Target, a TonB-like protein from Gallaecimonas pentaromativorans: MKRILLPALLALAGCSEQPEPQACQGLAACAAQMQQRVVSHADWVCHPELAQYLVVVTVRLDRQGQALGLGVSHSSGNSMVDNQSLEAVQQSLPLYEVSSLSDADFAEASEINFTFAGLDR

Starting nanobody binder, numbered sequentially along the chain: QVQLQESGGGLVQAGGSLRLSCVASGRTGSFDLDVWFRQAPGKERKFVAAIMGGVTLYAESVKGRFTISRDNAKNTVHLQMNSLKPEDTAVYYCHSWVQEPNVDYWGKGTQVTVSS

Co-folded model of the target and the binder:
């Protein structure tokens, strides 16, 4: 089992703008798109009073982008923040971007880490 | 035992720069995640910047002014702080995490004071 550490891109759009859907080609582009979609569902990252928190959620995927396993791999220490980050990944399922990857790239993307951190304005 | 030690803090005038370092000892391998937090007196500790696998993430309040980087050969994480403001005054802590076996490390902190 290969693991790919995909830090979340904390796009400012997650607070005020929706990411545009785009076709992706290749591991890096598809990973970036998945991160944008996932983070867009994590409302807590936009709340300045939660800026002390960081959480990593790990998901294991089938070829269709459905979760075979999902969990918090690095807890923030706050169960509310952890649960909302899990829910953000769940709301993004299926992560359909993986279905466009080659078999070799999918083997690398079959386990993904999403990193969420609070924004301090 | 693994220990993180911050250095590079001090007193600086607004508009100035400082470079913080966090050196890990007692471990030869790299960490999966490295983070800088800061804590002003009487306030909650807050996220500043993180690096994981070469990808970086910044708090909105420091984006464009601070740069996190990692020197794997020296097992050291840096925070370059430019255009410092009085509101950047805080104790800065480094935090490192290893996914397997899932262990966190914290430094003891270094004081940064920005005067006007």
């Amino acid at each position: 089992m290969k693991r790919i550490l995909l830090p979340a891109l904390l796009a400012l759009a997650g607070c005020s703008e929706q990411p545009e859907p785009q076709a992706c080609q290749g591991l890096a582009a598809c990973a970036a798109q998945m991160q944008q979609r996932v983070v867009s569902h994590a409302d807590w990252v936009c709340h300045p009073e939660l800026a002390q928190y960081l959480v990593v959620v790990t998901v294991r995927l089938d070829r269709q982008g459905q979760a075979l396993g999902l969990g918090v791999s690095h807890s923030s220490g706050n169960s509310m923040v952890d649960n909302q980050s899990l829910e953000a990944v769940q709301q993004s399922l299926p992560l359909y971007e993986v279905s466009s990857l080659s078999d070799a790239d999918f083997a690398e993307a079959s386990e993904i880490n999403f990193t969420f951190a609070g924004l301090d304005r | 035992q693994v220990q993180l030690q911050e250095s590079g803090g001090g007193l600086v005038q607004a508009g100035g720069s400082l470079r913080l370092s966090c050196v890990a000892s007692g471990r030869t391998g790299s960490f999966d995640l490295d983070v800088w937090f800061r804590q002003a007196p009487g306030k909650e500790r807050k996220f500043v910047a993180a690096i994981m696998g070469g990808v970086t993430l910044y708090a909105e309040s420091v984006k464009g002014r601070f740069t996190i980087s990692r020197d794997n050969a020296k097992n050291t994480v840096h925070l370059q702080m430019n255009s410092l403001k009085p509101e950047d005054t805080a104790v800065y802590y480094c935090h490192s995490w290893v996914q397997e076996p899932n262990v966190d490390y914290w430094g003891k902190g270094t004081q940064v004071t920005v005067s006007s």

All structures and binding effects here are model predictions, and experiments might show something different.

In round 1, how does the binder mutation Leu33Ser in CDR1 compare with the starting design?

Result: It ranks far lower, and the start remains the running best. Leu33 only grazes the target's strand residues Leu54 and Val56. The serine variant cannot be placed reliably, so a need for a hydrophobic side chain here is only an inference.

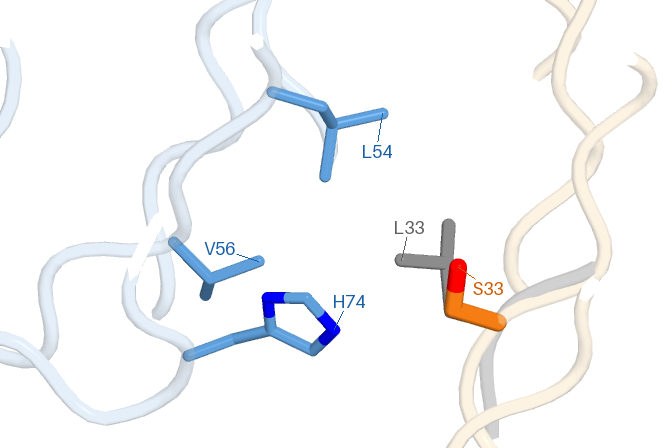
Leu33Ser is laid onto the earlier pose, with the old side chain gray, the new one orange, and target Leu54, Val56 and His74 blue. These views use one predicted model apiece and draw its polar contacts as dashes; the discussion ignores those that don't recur across predictions.

What does Met52Gly in CDR2 do in round 2?

Result: Computed binding goes up sharply, making this the running best. Met52 rests against target Pro7, whereas glycine makes no lasting contact, and binder His95 loses its hydrogen bond to target His74. These losses do not explain the gain, though removing bulk may let the loop settle more comfortably.

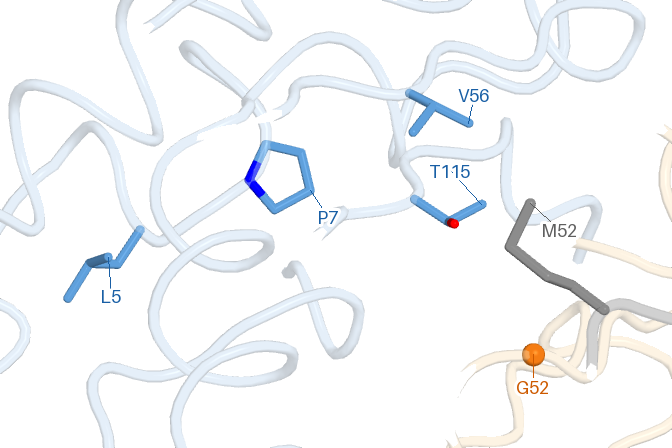
Met52Gly is shown with target Leu5, Pro7, Val56 and Thr115.

How does Gln99Leu in CDR3 fare in round 3?

Result: It underperforms badly in silico and is dropped. Gln99 hydrogen-bonds to the target's strand residues Thr58 and Asn113, while leucine only brushes target Thr58 and Ser73. Binder Asp104 also loses its hydrogen bond to target His74. This polar patch probably needs the amide that leucine lacks.

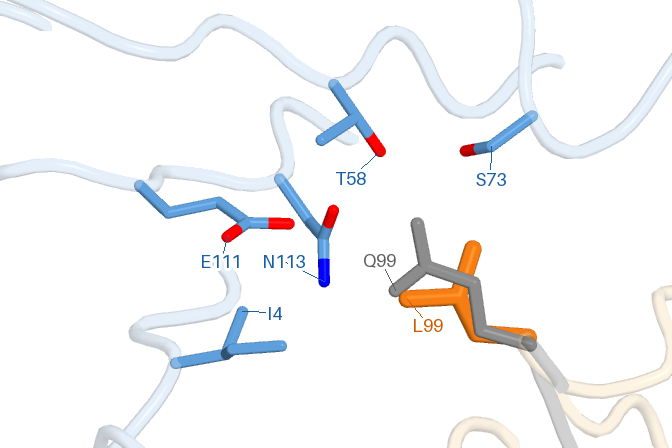
Gln99Leu is shown with target Thr58, Ser73 and Asn113.

What happens in round 4 with Leu57Trp + Tyr58Ser, both in CDR2?

Result: The pair ranks far below the running best. Beforehand, Leu57 lightly touches target Thr115 and Ala117, and Tyr58 skims target Leu119. The variant has no dependable modelled pose, so contacts cannot explain the drop, and neither mutation can be singled out.

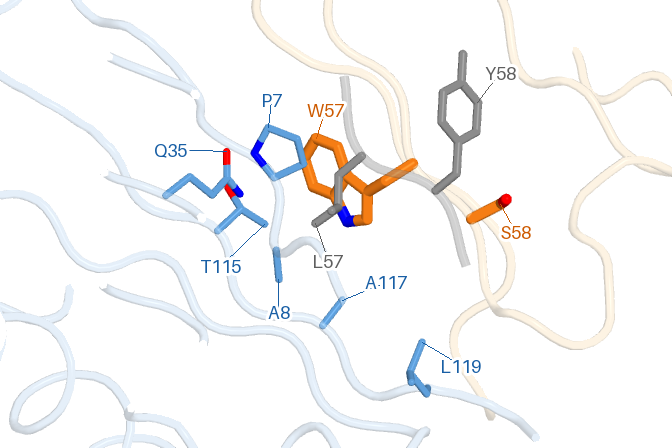
Leu57Trp + Tyr58Ser is shown with target Pro7, Thr115, Ala117 and Leu119.

Where does round 5, Ala59Arg + Gln99Asn in CDR2 and CDR3, leave the design?

Result: Computed binding goes down steeply, and neither mutation is kept. Arg59 presses against target Asp120, which alanine only grazes, but binder Lys46 loses its salt bridge to that residue and binder Glu60 its backbone hydrogen bond. Asn99 lacks glutamine's bonds to target Thr58 and Asn113, perhaps because it is one carbon shorter. Either mutation could be responsible.

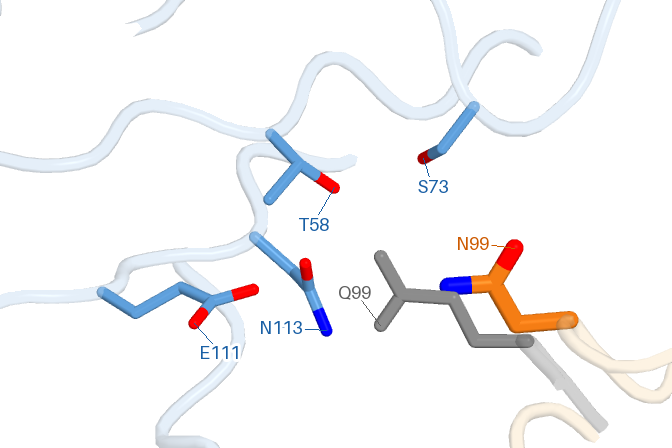
Gln99Asn is shown with target Thr58, Ser73, Glu111 and Asn113.

What is the effect of Ala59Thr in round 6?

Result: The mutation is expected to help and joins Met52Gly in the running best. Where alanine merely skirts the target's terminal loop, threonine sits against its Asp120 and hydrogen-bonds to both backbone and side chain. Binder Ser61 gains bonds to the same aspartate. This network around small hydroxyl groups appears to outweigh the loss of the binder's Lys46 salt bridge and Glu60 backbone bond.

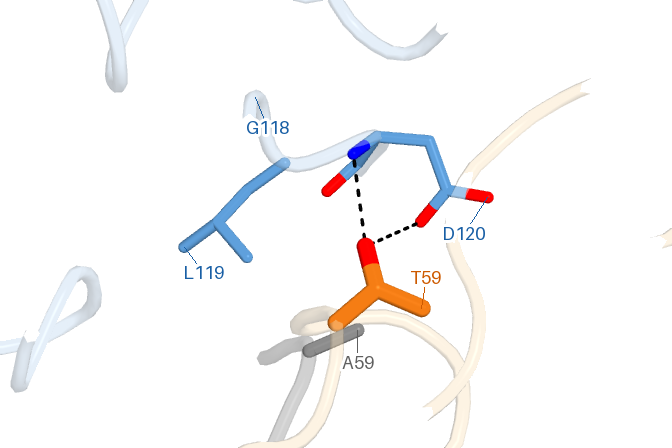
Ala59Thr is shown with target Gly118, Leu119 and Asp120.

How does Leu57Gln + Thr59Ala compare in round 7?

Result: It ranks much lower, so the binder keeps Leu57 and Thr59. In the running best, Leu57 now lies against target Pro7 and Leu10, and glutamine trades this nonpolar contact for a hydrogen bond to target Gln35. Alanine gives up threonine's bonds to target Asp120. Round 6 suggests that this reversal accounts for some of the cost.

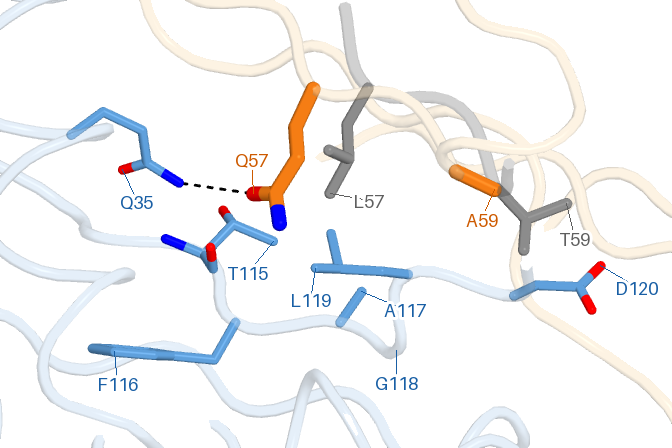
Leu57Gln + Thr59Ala is shown with target Gln35, Gly118, Leu119 and Asp120.

What comes of Trp97Tyr + Asp104Tyr, both in CDR3, in round 8?

Result: The pair is expected to hurt considerably and is discarded. Trp97 covers target Val56, Ser73 and His74, while the smaller Tyr97 gains hydrogen bonds to Ser73 but leaves Val56. Tyr104 leans on target His74 in place of aspartate's hydrogen bond. The lost hydrophobic cover and the lost polar pairing may both matter.

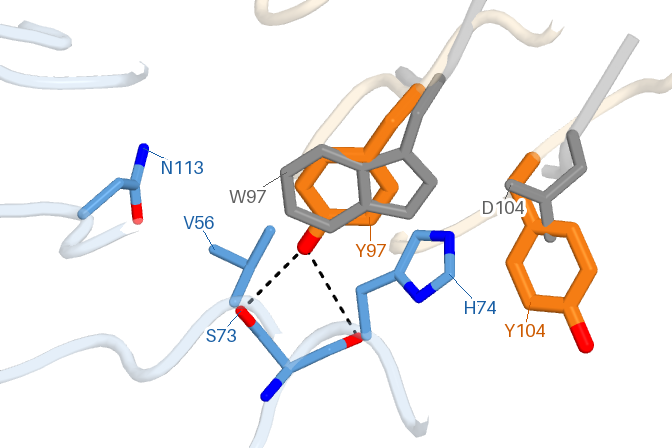
Trp97Tyr + Asp104Tyr is shown with target Val56, Ser73 and His74.

In round 9, what does Leu57Glu do?

Result: The variant falls far behind the running best in silico. Glutamate contacts target Leu9 instead of Pro7 and Leu10. This stretch of the target is nonpolar, so a charged group probably gives up water there without finding a partner.

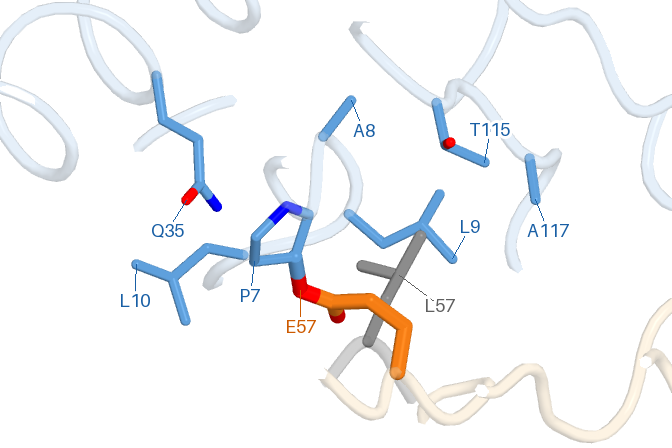
Leu57Glu is shown with target Pro7, Ala8, Leu9 and Leu10.

How does the design respond to Gly52Lys in round 10?

Result: Computed binding drops sharply, and glycine stays. Gly52 hardly touches target Leu5. Lysine reaches target Leu10, but binder Arg38 loses its salt bridge to target Asp120, and binder Thr59 loses packing and a hydrogen bond there. Together with round 2, this suggests that a long side chain at position 52 disturbs the wider fit.

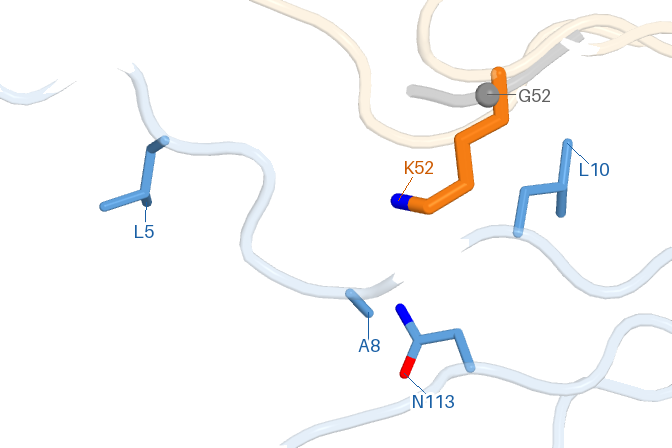
Gly52Lys is shown with target Leu5, Ala8, Leu10 and Asn113.

What does Tyr58Ile bring in round 11?

Result: The ranking is about the same, and the running best keeps tyrosine. Both side chains make only glancing contact with target Leu119, which may explain the tolerance. Nearby contacts with target Asp120 rearrange, with gains and losses that seem to balance.

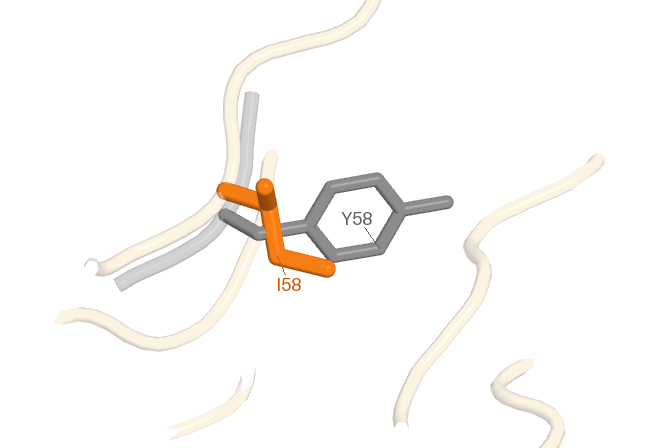
The binder's Tyr58Ile mutation is shown in close-up.

How does Gly53Asp in CDR2 perform in round 12?

Result: Computed binding is essentially unchanged, and the mutation is not carried forward. Glycine brushes target Leu5, and aspartate extends this faint contact across target Lys2 to Leu5. It forms no salt bridge with the target's Lys2 or Arg3, so proximity to opposite charges seems to offer little by itself.

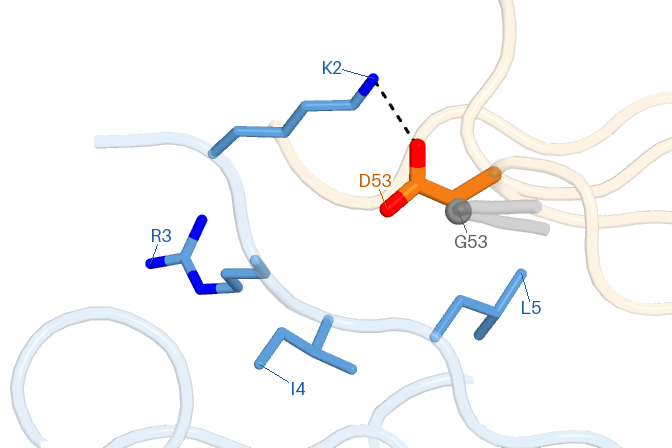
Gly53Asp is shown with target Lys2, Arg3, Ile4 and Leu5.

What follows from Gln99Thr in round 13?

Result: It underperforms the running best in silico. Threonine preserves glutamine's contact with target Arg3 but loses the hydrogen bonds to target Thr58 and Asn113. Leucine and asparagine also lack these bonds, suggesting that the position needs both polarity and reach.

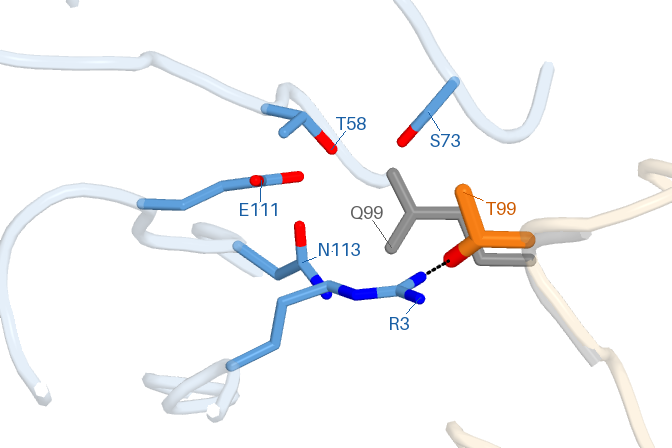
Gln99Thr is shown with target Arg3, Thr58 and Asn113.

Where does Val55Tyr + His95Phe, in CDR2 and CDR3, rank in round 14?

Result: It ranks higher, and both mutations enter the running best. Val55 contacts target Pro7, whereas the larger tyrosine spreads over target Ile4, Leu6 and Pro7. Phe95 settles against target His74, which His95 only skims. Both rings plausibly improve the packing, but their contributions cannot be separated.

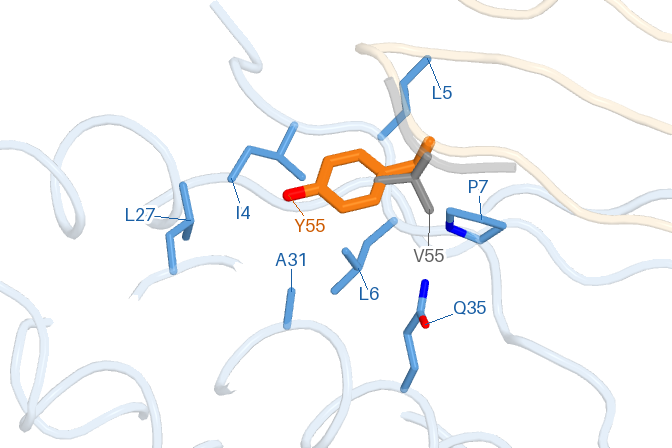
Val55Tyr is shown with target Ile4, Leu5, Leu6 and Pro7.

What does Asp104Phe do in round 15?

Result: It is expected to hurt greatly, so aspartate is retained. Phenylalanine lies against target His74 but cannot replace the hydrogen bond to it, and a new bond from binder Gln99 to target Glu111 apparently does not compensate. In keeping with round 8, position 104 seems to favor a small acidic partner for the histidine over an aromatic ring.

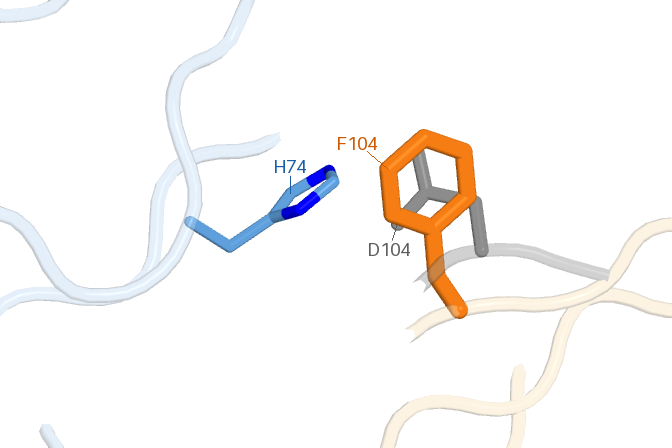
Asp104Phe is shown with target His74.

How does Tyr58His turn out in round 16?

Result: It ranks roughly level with the running best and is not adopted. Histidine, like tyrosine and isoleucine, scarcely meets target Leu119, although the bonds around target Asp120 shift again. This side chain appears to contribute little directly.

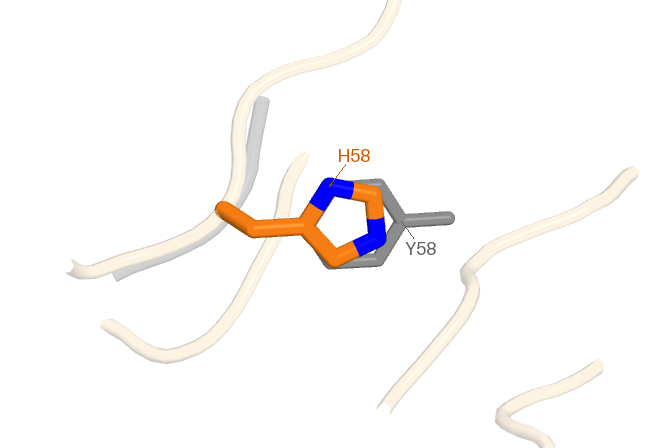
The binder's Tyr58His mutation is shown in close-up.

What is the outcome of Asp32Ile + Gly53Tyr, in CDR1 and CDR2, in round 17?

Result: Computed binding goes down, and the pair is set aside. Both original residues lightly touch target Leu5. Ile32 finds no stable contact, while Tyr53 hydrogen-bonds to target Glu108. Binder Thr59 and Glu60 each lose a contact with target Asp120, which may outweigh that gain, though neither mutation can be blamed alone.

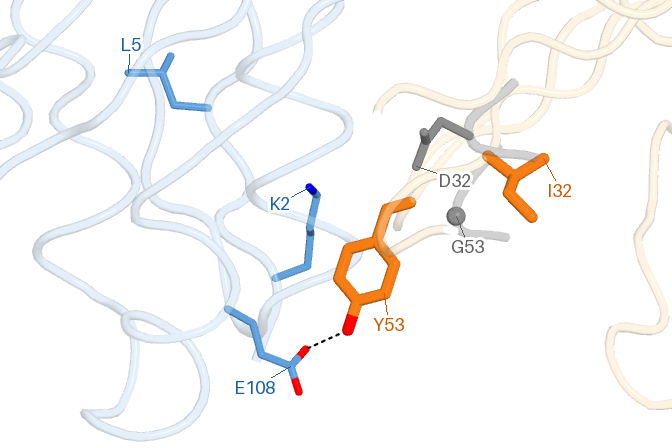
Asp32Ile + Gly53Tyr is shown with target Lys2, Leu5 and Glu108.

The best design overall comes from round 14, carries Met52Gly + Val55Tyr + Ala59Thr + His95Phe, and ranks far above the start with a confidently predicted interface: QVQLQESGGGLVQAGGSLRLSCVASGRTGSFDLDVWFRQAPGKERKFVAAIGGGYTLYTESVKGRFTISRDNAKNTVHLQMNSLKPEDTAVYYCFSWVQEPNVDYWGKGTQVTVSS

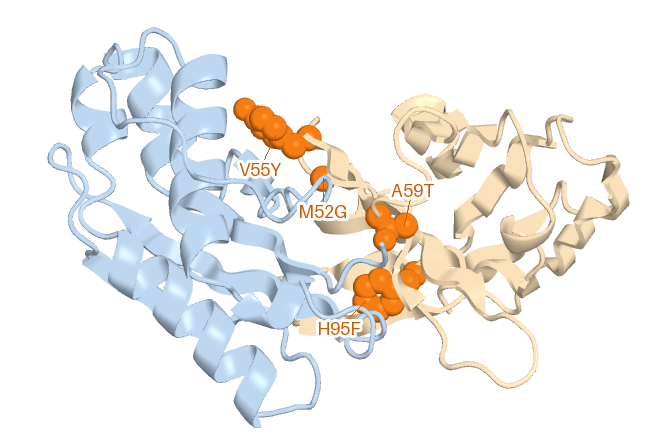
The final complex is shown with the target pale blue, the binder pale orange, and side chains that differ from the start as orange spheres.

Against this target, the predictions favor hydrophobic cover for the nonpolar surfaces. Binder Leu33, Val35, Phe37 and Phe47 gather around target Leu54, with Phe47 also making a backbone hydrogen bond to target Ala51. Binder Tyr55 and Leu57 lie along the target's stretch from Ile4 to Leu9, and the rings of binder Phe95 and Trp97 meet target His74. Tyr55 and Phe95 are supported only as a pair.

The predictions also favor polar side chains of the appropriate length: binder Gln99 for target Thr58 and Asn113, binder Asp104 for target His74, and binder Thr59, backed by Arg38, Glu60 and Ser61, for target Asp120. Binder position 52 does best as glycine, while 58 tolerates isoleucine or histidine and 53 tolerates aspartate, without gain.

They disfavor serine at binder position 33, long side chains at 52, a negative charge at 57, shorter or nonpolar residues at 99, and aromatic rings at 104. A new contact is expected to be worth little if it weakens the polar networks already in place.